How can a small protein hold on to a surface that is part exposed backbone and part greasy helix, with acidic side chains scattered nearby? That is the problem at this site on YdfG, an NADP-dependent 3-hydroxy acid dehydrogenase from Micrococcales. Every structure and outcome described here is a model's prediction, plausible but untested by experiment.

The target sequence is: MHAELGPIDALVNNAGASCPVMNPLYLPEDQLMSVLEVNLIAVFRLARLVLPDMIERGGGTILTVSSLAAVTPNLLGGAAYGAAKAGVRNFMTFLHNTFRGDGVRAITVLPGETNTPILEKRPAPPAAETRAAMTQPEDIAEAIVMALSLPARACAQEIIVCPTRQRDPSADLAFARSIGAPNSQK

The starting binder, 70 residues long, is: MKKRKRRIVVPIEFEGEPYLVVLEYTDDEVDLSLYDEDGELVLTEEDLKKEEEKGNIKLVFLIAERLLKR

Predicted structure:
Amino acid sequence: MHAELGPIDALVNNAGASCPVMNPLYLPEDQLMSVLEVNLIAVFRLARLVLPDMIERGGGTILTVSSLAAVTPNLLGGAAYGAAKAGVRNFMTFLHNTFRGDGVRAITVLPGETNTPILEKRPAPPAAETRAAMTQPEDIAEAIVMALSLPARACAQEIIVCPTRQRDPSADLAFARSIGAPNSQK
Amino acid sequence: MKKRKRRIVVPIEFEGEPYLVVLEYTDDEVDLSLYDEDGELVLTEEDLKKEEEKGNIKLVFLIAERLLKR
Repeated sequence: MHAELGPIDALVNNAGASCPVMNPLYLPEDQLMSVLEVNLIAVFRLARLVLPDMIERGGGTILTVSSLAAVTPNLLGGAAYGAAKAGVRNFMTFLHNTFRGDGVRAITVLPGETNTPILEKRPAPPAAETRAAMTQPEDIAEAIVMALSLPARACAQEIIVCPTRQRDPSADLAFARSIGAPNSQK
Repeated sequence: MKKRKRRIVVPIEFEGEPYLVVLEYTDDEVDLSLYDEDGELVLTEEDLKKEEEKGNIKLVFLIAERLLKR
């Protein structure tokens, strides 16, 4: 990878996916494993590929987009997603603690509820005005670029970006609880 | 005038397959390229632009835009 591309100044891990079933009582094994693979295991693999050269050069940044679900779990984010995002947050802190002495910056960005196409996969996608009050992908990009743009001596280790006004999630949570239930009572 | 390009790698999934977007930038410009896992160049910025509204592809372009100090 990096040998053909030249030196890598930053790795930005933003590949992430939730799954339709949020309730662990109903969570199919393949959905759990897929969420873990994309959100957590892939980050381990990519870090392993970029770290040797960053350590040798005495510099580089690994930034990973986790989620506020890693810190404040809820049913709307889902059991698999929250667990994976908590795992990757812990891994990023491990990288910080272990490799900061080598000049490597390990950064976690933790978005709250964000207006992305993944919301369209919900059985009852939020209305337009509800989505407008959420954080936007533009807000996350701003945080990422700010973190990358700090001089190498400074590491914005964790950045939480969430909506200023919190919506009432009660209806969405009630619905999320029932998805995947064998009897389909909801 | 600057000539040292910085390089950011952003893993993405496109049509169920893993790829790497490589952003190479200076104060004045940003270039995007798409590579497969083996490091082979597979798509250009123009091809990626057609898919700009898709999740993590959108974020890549938003990052590129802001690297130019928007």

The binder's first strand pairs with the target strand around Ala10 to Val12, while its second helix lies against the target helix running from Pro137 to Ser149. All mutations are in the binder, and each variant is made from and compared with the baseline, the best design so far.

What does Glu29Ser/Arg66Ala do? Glu29 lies in a loop with no steady target contact, while Arg66, in the second helix, rests on target Glu138, Ala141, Glu142 and Val145 and forms a salt bridge with Glu142. Computed binding stays about the same, and the baseline stands. Ala66 retains only the contact with target Val145, so the salt bridge appears dispensable here, perhaps because water competes well for exposed charges.

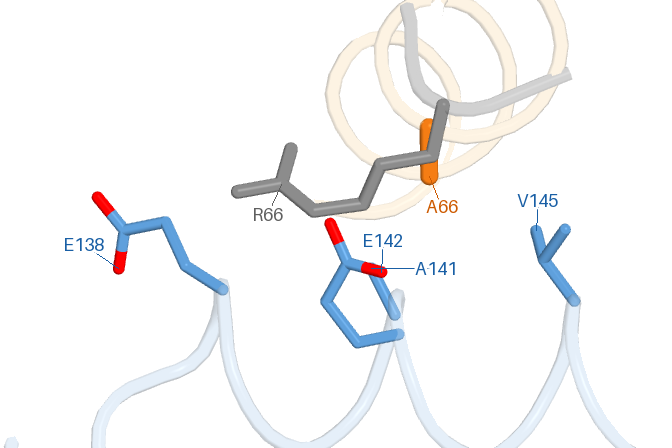
Arg66Ala beside target Glu138, Ala141, Glu142 and Val145, with the old side chain in gray, the new one in orange and the target's residues in blue. Each close-up shows one of several predicted models, with close polar atoms joined by dashes; the text counts only contacts that most of the models share.

How does Arg7Glu/Leu62Lys fare? Arg7, in the first strand, lies against target Leu5 and Gly6 and hydrogen-bonds to the backbone of target Leu5 and Pro7. Leu62, in the second helix, covers target Pro137 and Glu138. The calculation disfavors the variant, and it is dropped. Glu7 keeps its strand pairing but loses the side-chain hydrogen bonds, as expected of a carboxylate, which cannot donate to backbone carbonyls. Lys62 touches the same residues as leucine did, though binder Ile63 and Arg66 lose some packing. Either mutation could be responsible.

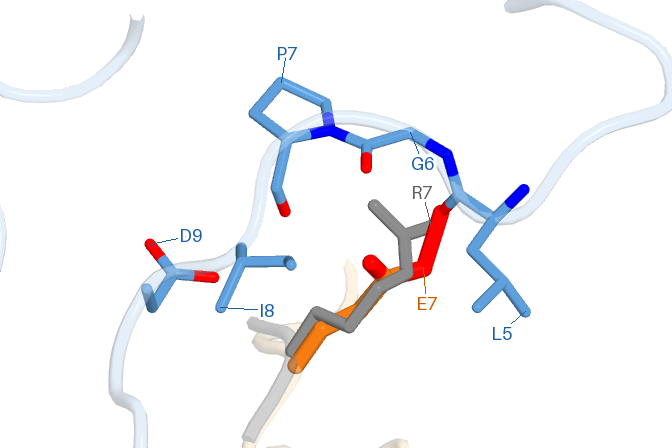
Arg7Glu with target Leu5, Gly6, Pro7, Ile8 and Asp9.

What follows from Lys5Leu/Pro11Ala? Lys5, in a loop, only grazes target Asp9, and Pro11, in the first strand, sits against target Leu11 and Leu46. Computed binding goes up, and this variant becomes the baseline. Leu5 of the binder packs against target Asp9 and Leu148, while Ala11 makes backbone hydrogen bonds with target Val12, Asn14 and Ala15. Proline has no amide hydrogen to donate, so replacing it probably lets the strand pairing extend. The two contributions are not separated here.

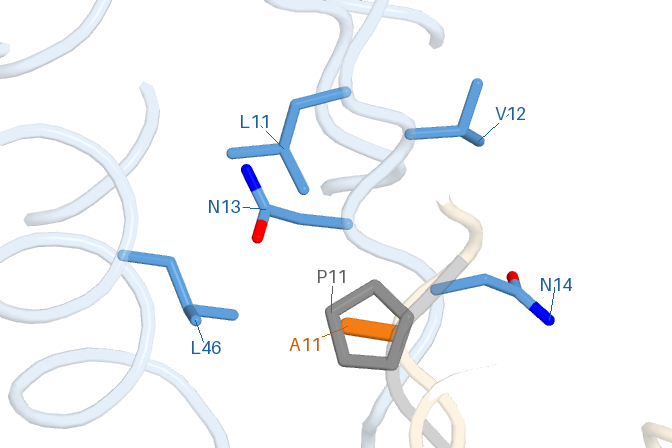
Pro11Ala with target Leu11, Val12, Asn13, Asn14 and Leu46.

What is the effect of Ile12Ser/Leu59Arg? Ile12, in the first strand, brushes target Asn14 and Ala15, and Leu59, in the second helix, rests on target Ala141. This pair is disfavored by the calculation and is not kept. Both new side chains hydrogen-bond to target Asn14, and Arg59 packs on target Ile140, but binder Arg7 loses its backbone bond to target Ala10. The new bonds may not repay the cost of drawing polar groups out of water.

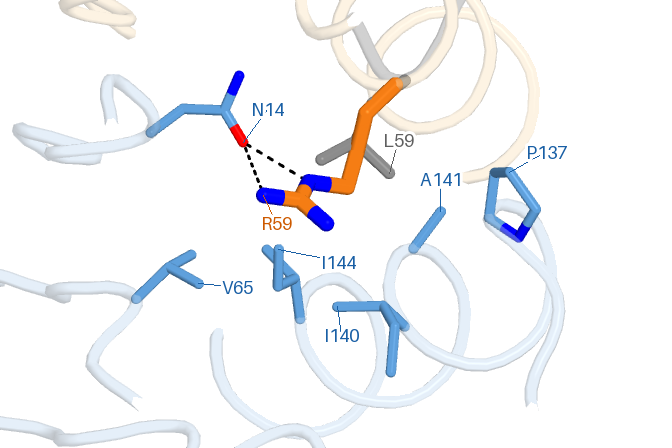
Leu59Arg with target Asn14, Val65, Pro137, Ile140, Ala141 and Ile144.

Where does Lys3Gln/Glu13Met lead? Lys3, in a loop, has no lasting contact with the target, and Glu13, in the first strand, lies against target Ala15. The calculation favors the variant, which takes over as the baseline. Met13 keeps the contact with target Ala15 and also reaches Val38, while Gln3 remains free of the target. A flexible nonpolar chain plausibly suits these nonpolar neighbors better than a carboxylate, although methionine is not tested alone.

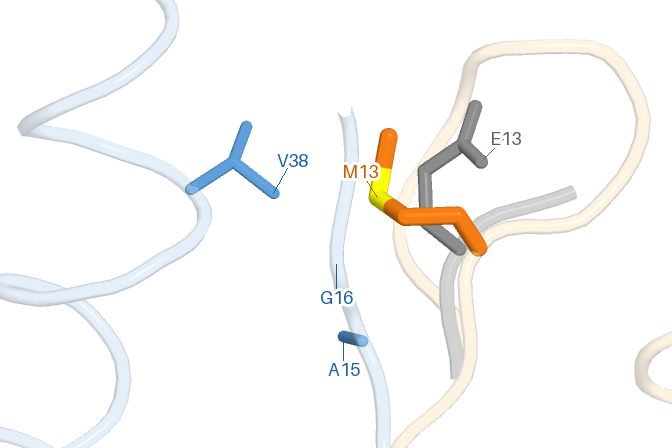
Glu13Met with target Ala15, Gly16 and Val38.

What happens with Ile8Val/Leu62Lys? The binder's Ile8, in the first strand, touches target Ala10, and Leu62 now covers target Pro137, Glu138 and Ala141. Computed binding goes down, so the baseline is retained. Val8 still reaches target Ala10, but Lys62 touches only Glu138, and binder Lys58 loses its salt bridge to that glutamate. Lysine probably covers the proline and alanine less well than leucine does, though the smaller valine may also contribute.

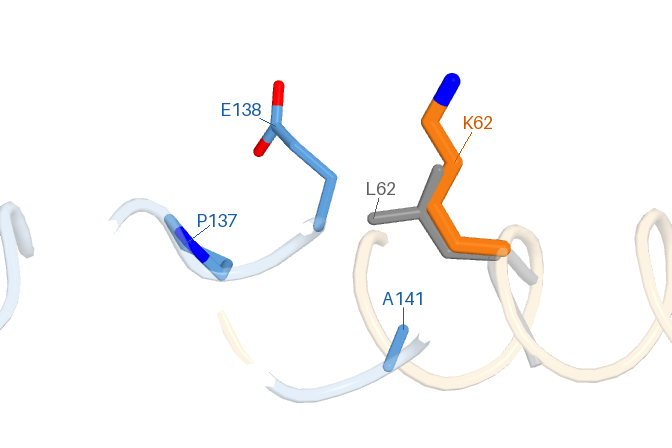
Leu62Lys with target Pro137, Glu138 and Ala141.

And how does Ile12Thr/Leu62Lys compare? Ile12 is only in glancing contact with target Asn14 and Ala15, while Leu62 lies across target Pro137, Glu138 and Ala141. The variant is disfavored by the calculation and set aside. Thr12 is as peripheral as isoleucine, and Lys62 again touches only target Glu138. Lys62 has now accompanied a decline with three different partners, which suggests that this position needs a nonpolar side chain despite the nearby acid.

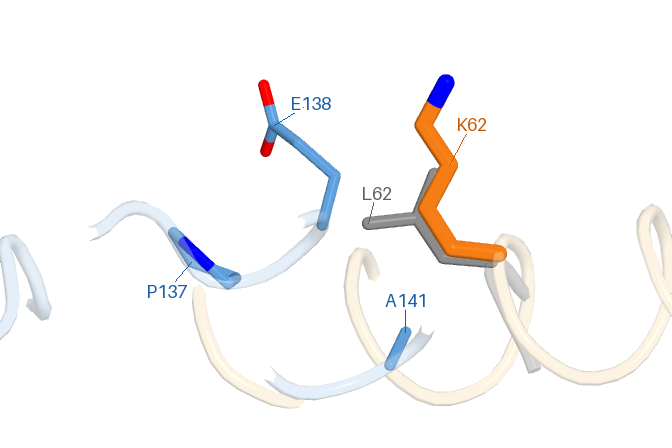
Leu62Lys, from the variant that also carries Ile12Thr, with target Pro137, Glu138 and Ala141.

What comes of Val9Phe/Ala11Gln? Val9 packs on target Ile8 and Leu11 and pairs with the backbone of target Ala10 and Val12. Ala11 continues the pairing to target Asn14 and Ala15. Computed binding goes down sharply, and neither mutation is kept. The backbone bonds survive, Phe9 adds target Leu5 to its contacts, and Gln11 hydrogen-bonds to target Ala15 and presses on target Leu46, which binder Leu20 no longer reaches. Both side chains point toward the same nonpolar region, so crowding is a plausible cause.

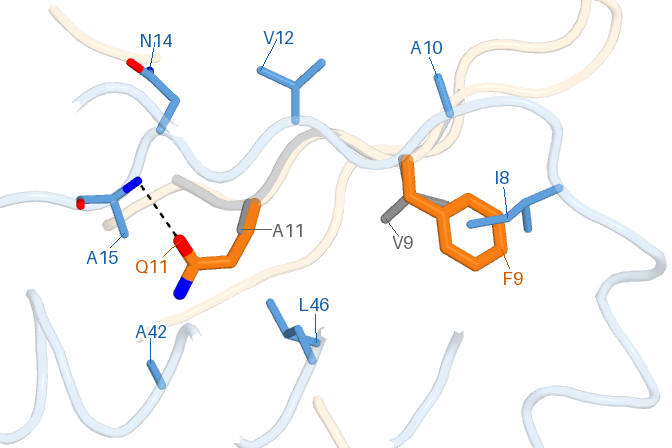
Val9Phe/Ala11Gln with target Ile8, Ala10, Val12, Asn14, Ala15, Ala42 and Leu46.

What does the calculation make of Arg6Gln/Ala11Met? Arg6, in a loop, bonds to target Asp9 through its own backbone, and Ala11 likewise engages target Val12, Asn14 and Ala15 by backbone alone. It disfavors the pair, leaving the baseline in place. Gln6 preserves the bond, and Met11 keeps the pairing while adding contacts with target Asn13, Ala15, Ala42 and Leu46. These contacts do not explain the decline. Position 11 may have little room even for a nonpolar chain, or the charge lost at position 6 may matter.

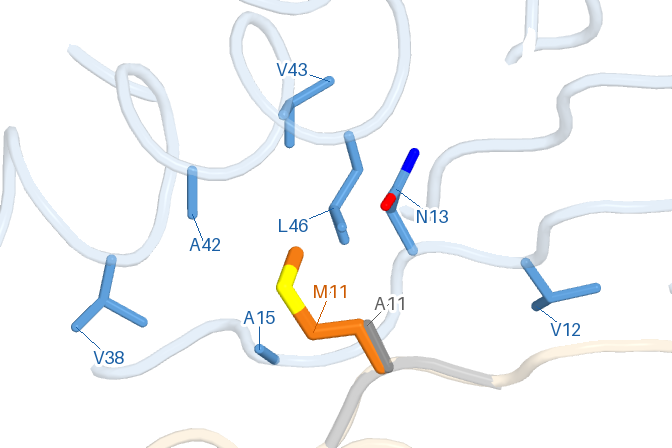
Ala11Met with target Val12, Asn13, Ala15, Val38, Ala42, Val43 and Leu46.

What does Met1Ser/Thr26Ser do to the design? The binder's Met1 and Thr26 both lie in loops without steady target contacts. Computed binding is essentially unchanged, and the baseline stays. Neither serine engages the target, and a new contact between binder Gln3 and target Ala152 brings no evident benefit. These positions seem too peripheral for such changes to matter.

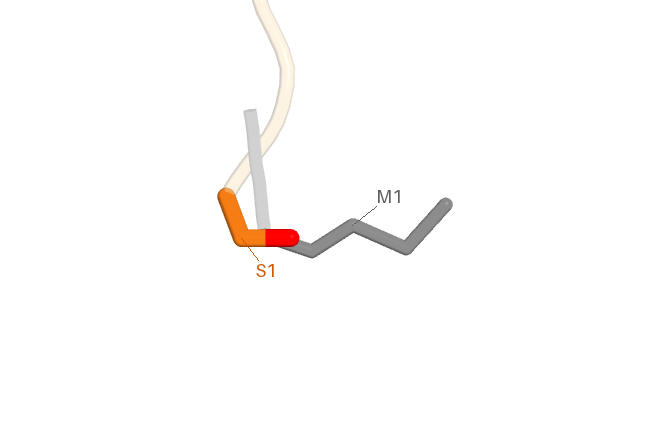
Met1Ser, with no target residue near enough to be drawn.

How does Gly55Phe/Leu67Trp turn out? Both sites are in the second helix, where Gly55 skims target Pro117 and Leu67 lightly touches target Val145, Leu148 and Ser149. The calculation strongly disfavors this variant, and it is discarded. Phe55 packs on target Thr116 and Pro137, and Trp67 settles against target Val145, Leu148 and Ser149, but binder Ile63, between them, loses target Ala141. Large rings toward both ends may keep the middle of the helix from seating well.

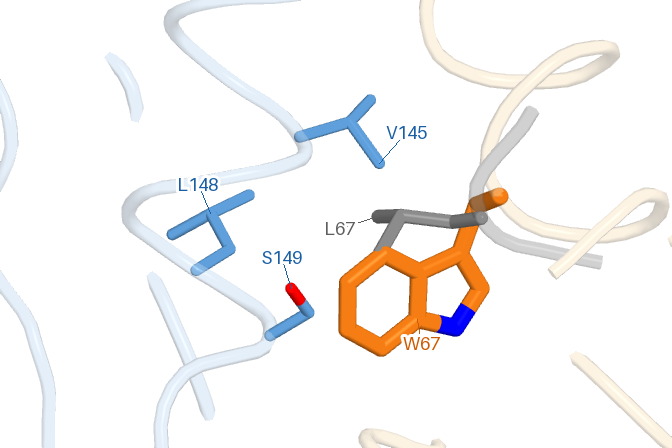
Leu67Trp with target Val145, Leu148 and Ser149.

What is the result of Met13Tyr/Ile63Glu? Met13 lies on target Ala15 and Val38, and Ile63, in the second helix, on target Ala141 and Ile144. There is a large drop in computed binding, so the baseline holds. Tyr13 keeps methionine's contacts and adds target Ala17, whereas Glu63 makes only faint contact with the target helix. A charge facing that nonpolar patch is the likelier cause, though tyrosine cannot be cleared.

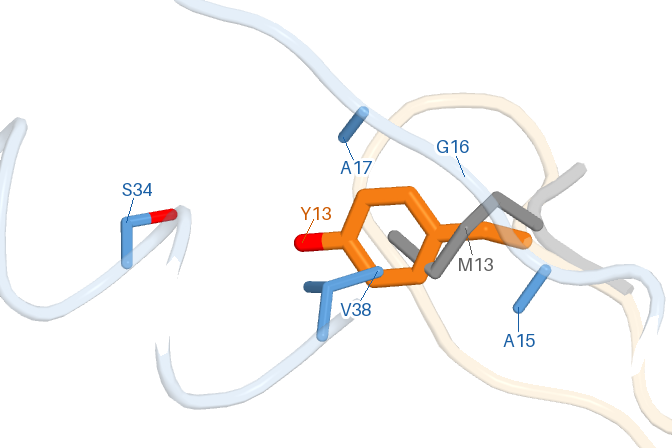
Met13Tyr with target Ala15, Gly16, Ala17, Ser34 and Val38.

What about Ala11Gln/Arg66Asn? Ala11 pairs with the backbone of target Val12, Asn14 and Ala15, while Arg66 rests on target Val145 and forms its salt bridge with target Glu142. Computed binding goes down, and the variant is left behind. Gln11 keeps the pairing and packs against target Ala15 and Leu46, and Asn66 touches only target Val145. Since the earlier Ala66 variant lost the same bridge at little cost, suspicion falls mainly on the larger side chain at position 11.

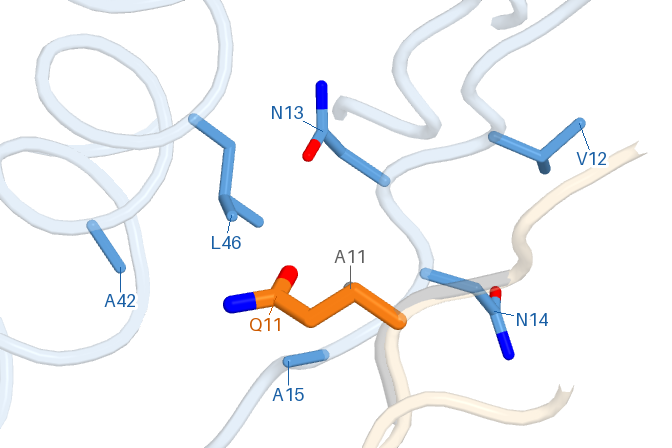
Ala11Gln with target Val12, Asn13, Asn14, Ala15, Ala42 and Leu46.

How does the design respond to Ile8Phe/Arg66His? Binder Ile8 contacts target Ala10, and Arg66 contacts target Glu142 and Val145. The pair is heavily disfavored by the calculation and is not carried forward. Phe8 reaches target Leu148, while binder Leu5 loses that contact and binder Ile63 loses target Ala141. His66 keeps only target Val145, just as Ala66 did. The phenyl ring may therefore be disturbing the fit between strand and helix, though histidine could share the blame.

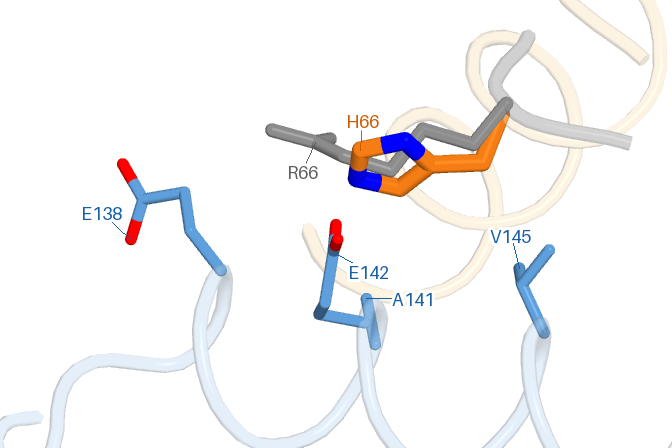
Arg66His with target Glu138, Ala141, Glu142 and Val145.

What does Leu5Asn/Tyr35Arg bring? Binder Leu5 packs on target Asp9 and Leu148, and Tyr35, in the third strand, just brushes the target's Leu5. Computed binding hardly moves, and the baseline is kept. Asn5 only grazes target Asp9, while Arg35 packs against target Leu5. Unless these changes offset each other, leucine at binder position 5 adds little, which hints that Pro11Ala supplied most of their earlier joint gain.

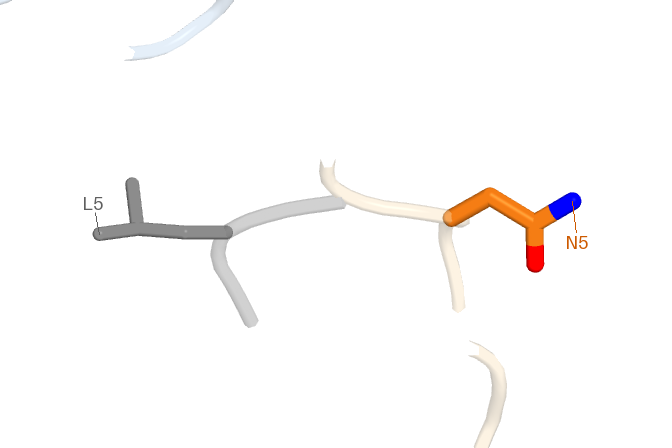
Leu5Asn, with the old binder laid onto the new pose and no target residue close enough to be drawn.

The best design overall carries Lys3Gln/Lys5Leu/Pro11Ala/Glu13Met. The calculation favors it over the start and models its interface with confidence.

Its sequence is: MKQRLRRIVVAIMFEGEPYLVVLEYTDDEVDLSLYDEDGELVLTEEDLKKEEEKGNIKLVFLIAERLLKR

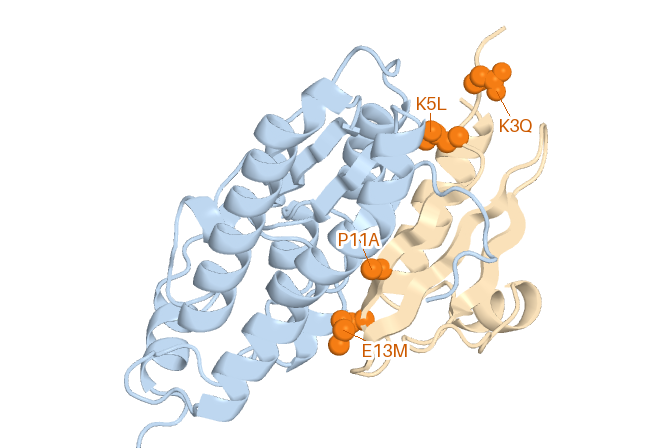
The whole final complex, with the target in pale blue, the binder in pale orange and the side chains that differ from the start as orange spheres.

The predictions favor a binder whose strand, from position 7 to 11, pairs with the target backbone from Asp9 to Ala15. Along it they favor a hydrogen-bond donor such as arginine at 7, modest aliphatic side chains at 8 and 9, a small non-proline residue at 11, and methionine at 13 to reach target Val38. On the binder helix they favor aliphatic residues at 59, 62 and 63, covering target Pro137, Ile140, Ala141 and Ile144. The salt bridge from binder position 66 appears optional, and binder positions 1, 5, 26, 29 and 35 seem tolerant. Because the mutations come in pairs, these assignments remain inferences. The features to avoid, as far as the predictions go, are an acid at binder position 7, charges at 59, 62 or 63, long side chains at 11, and aromatic rings at 8, 9, 55 or 67, even where they add contacts.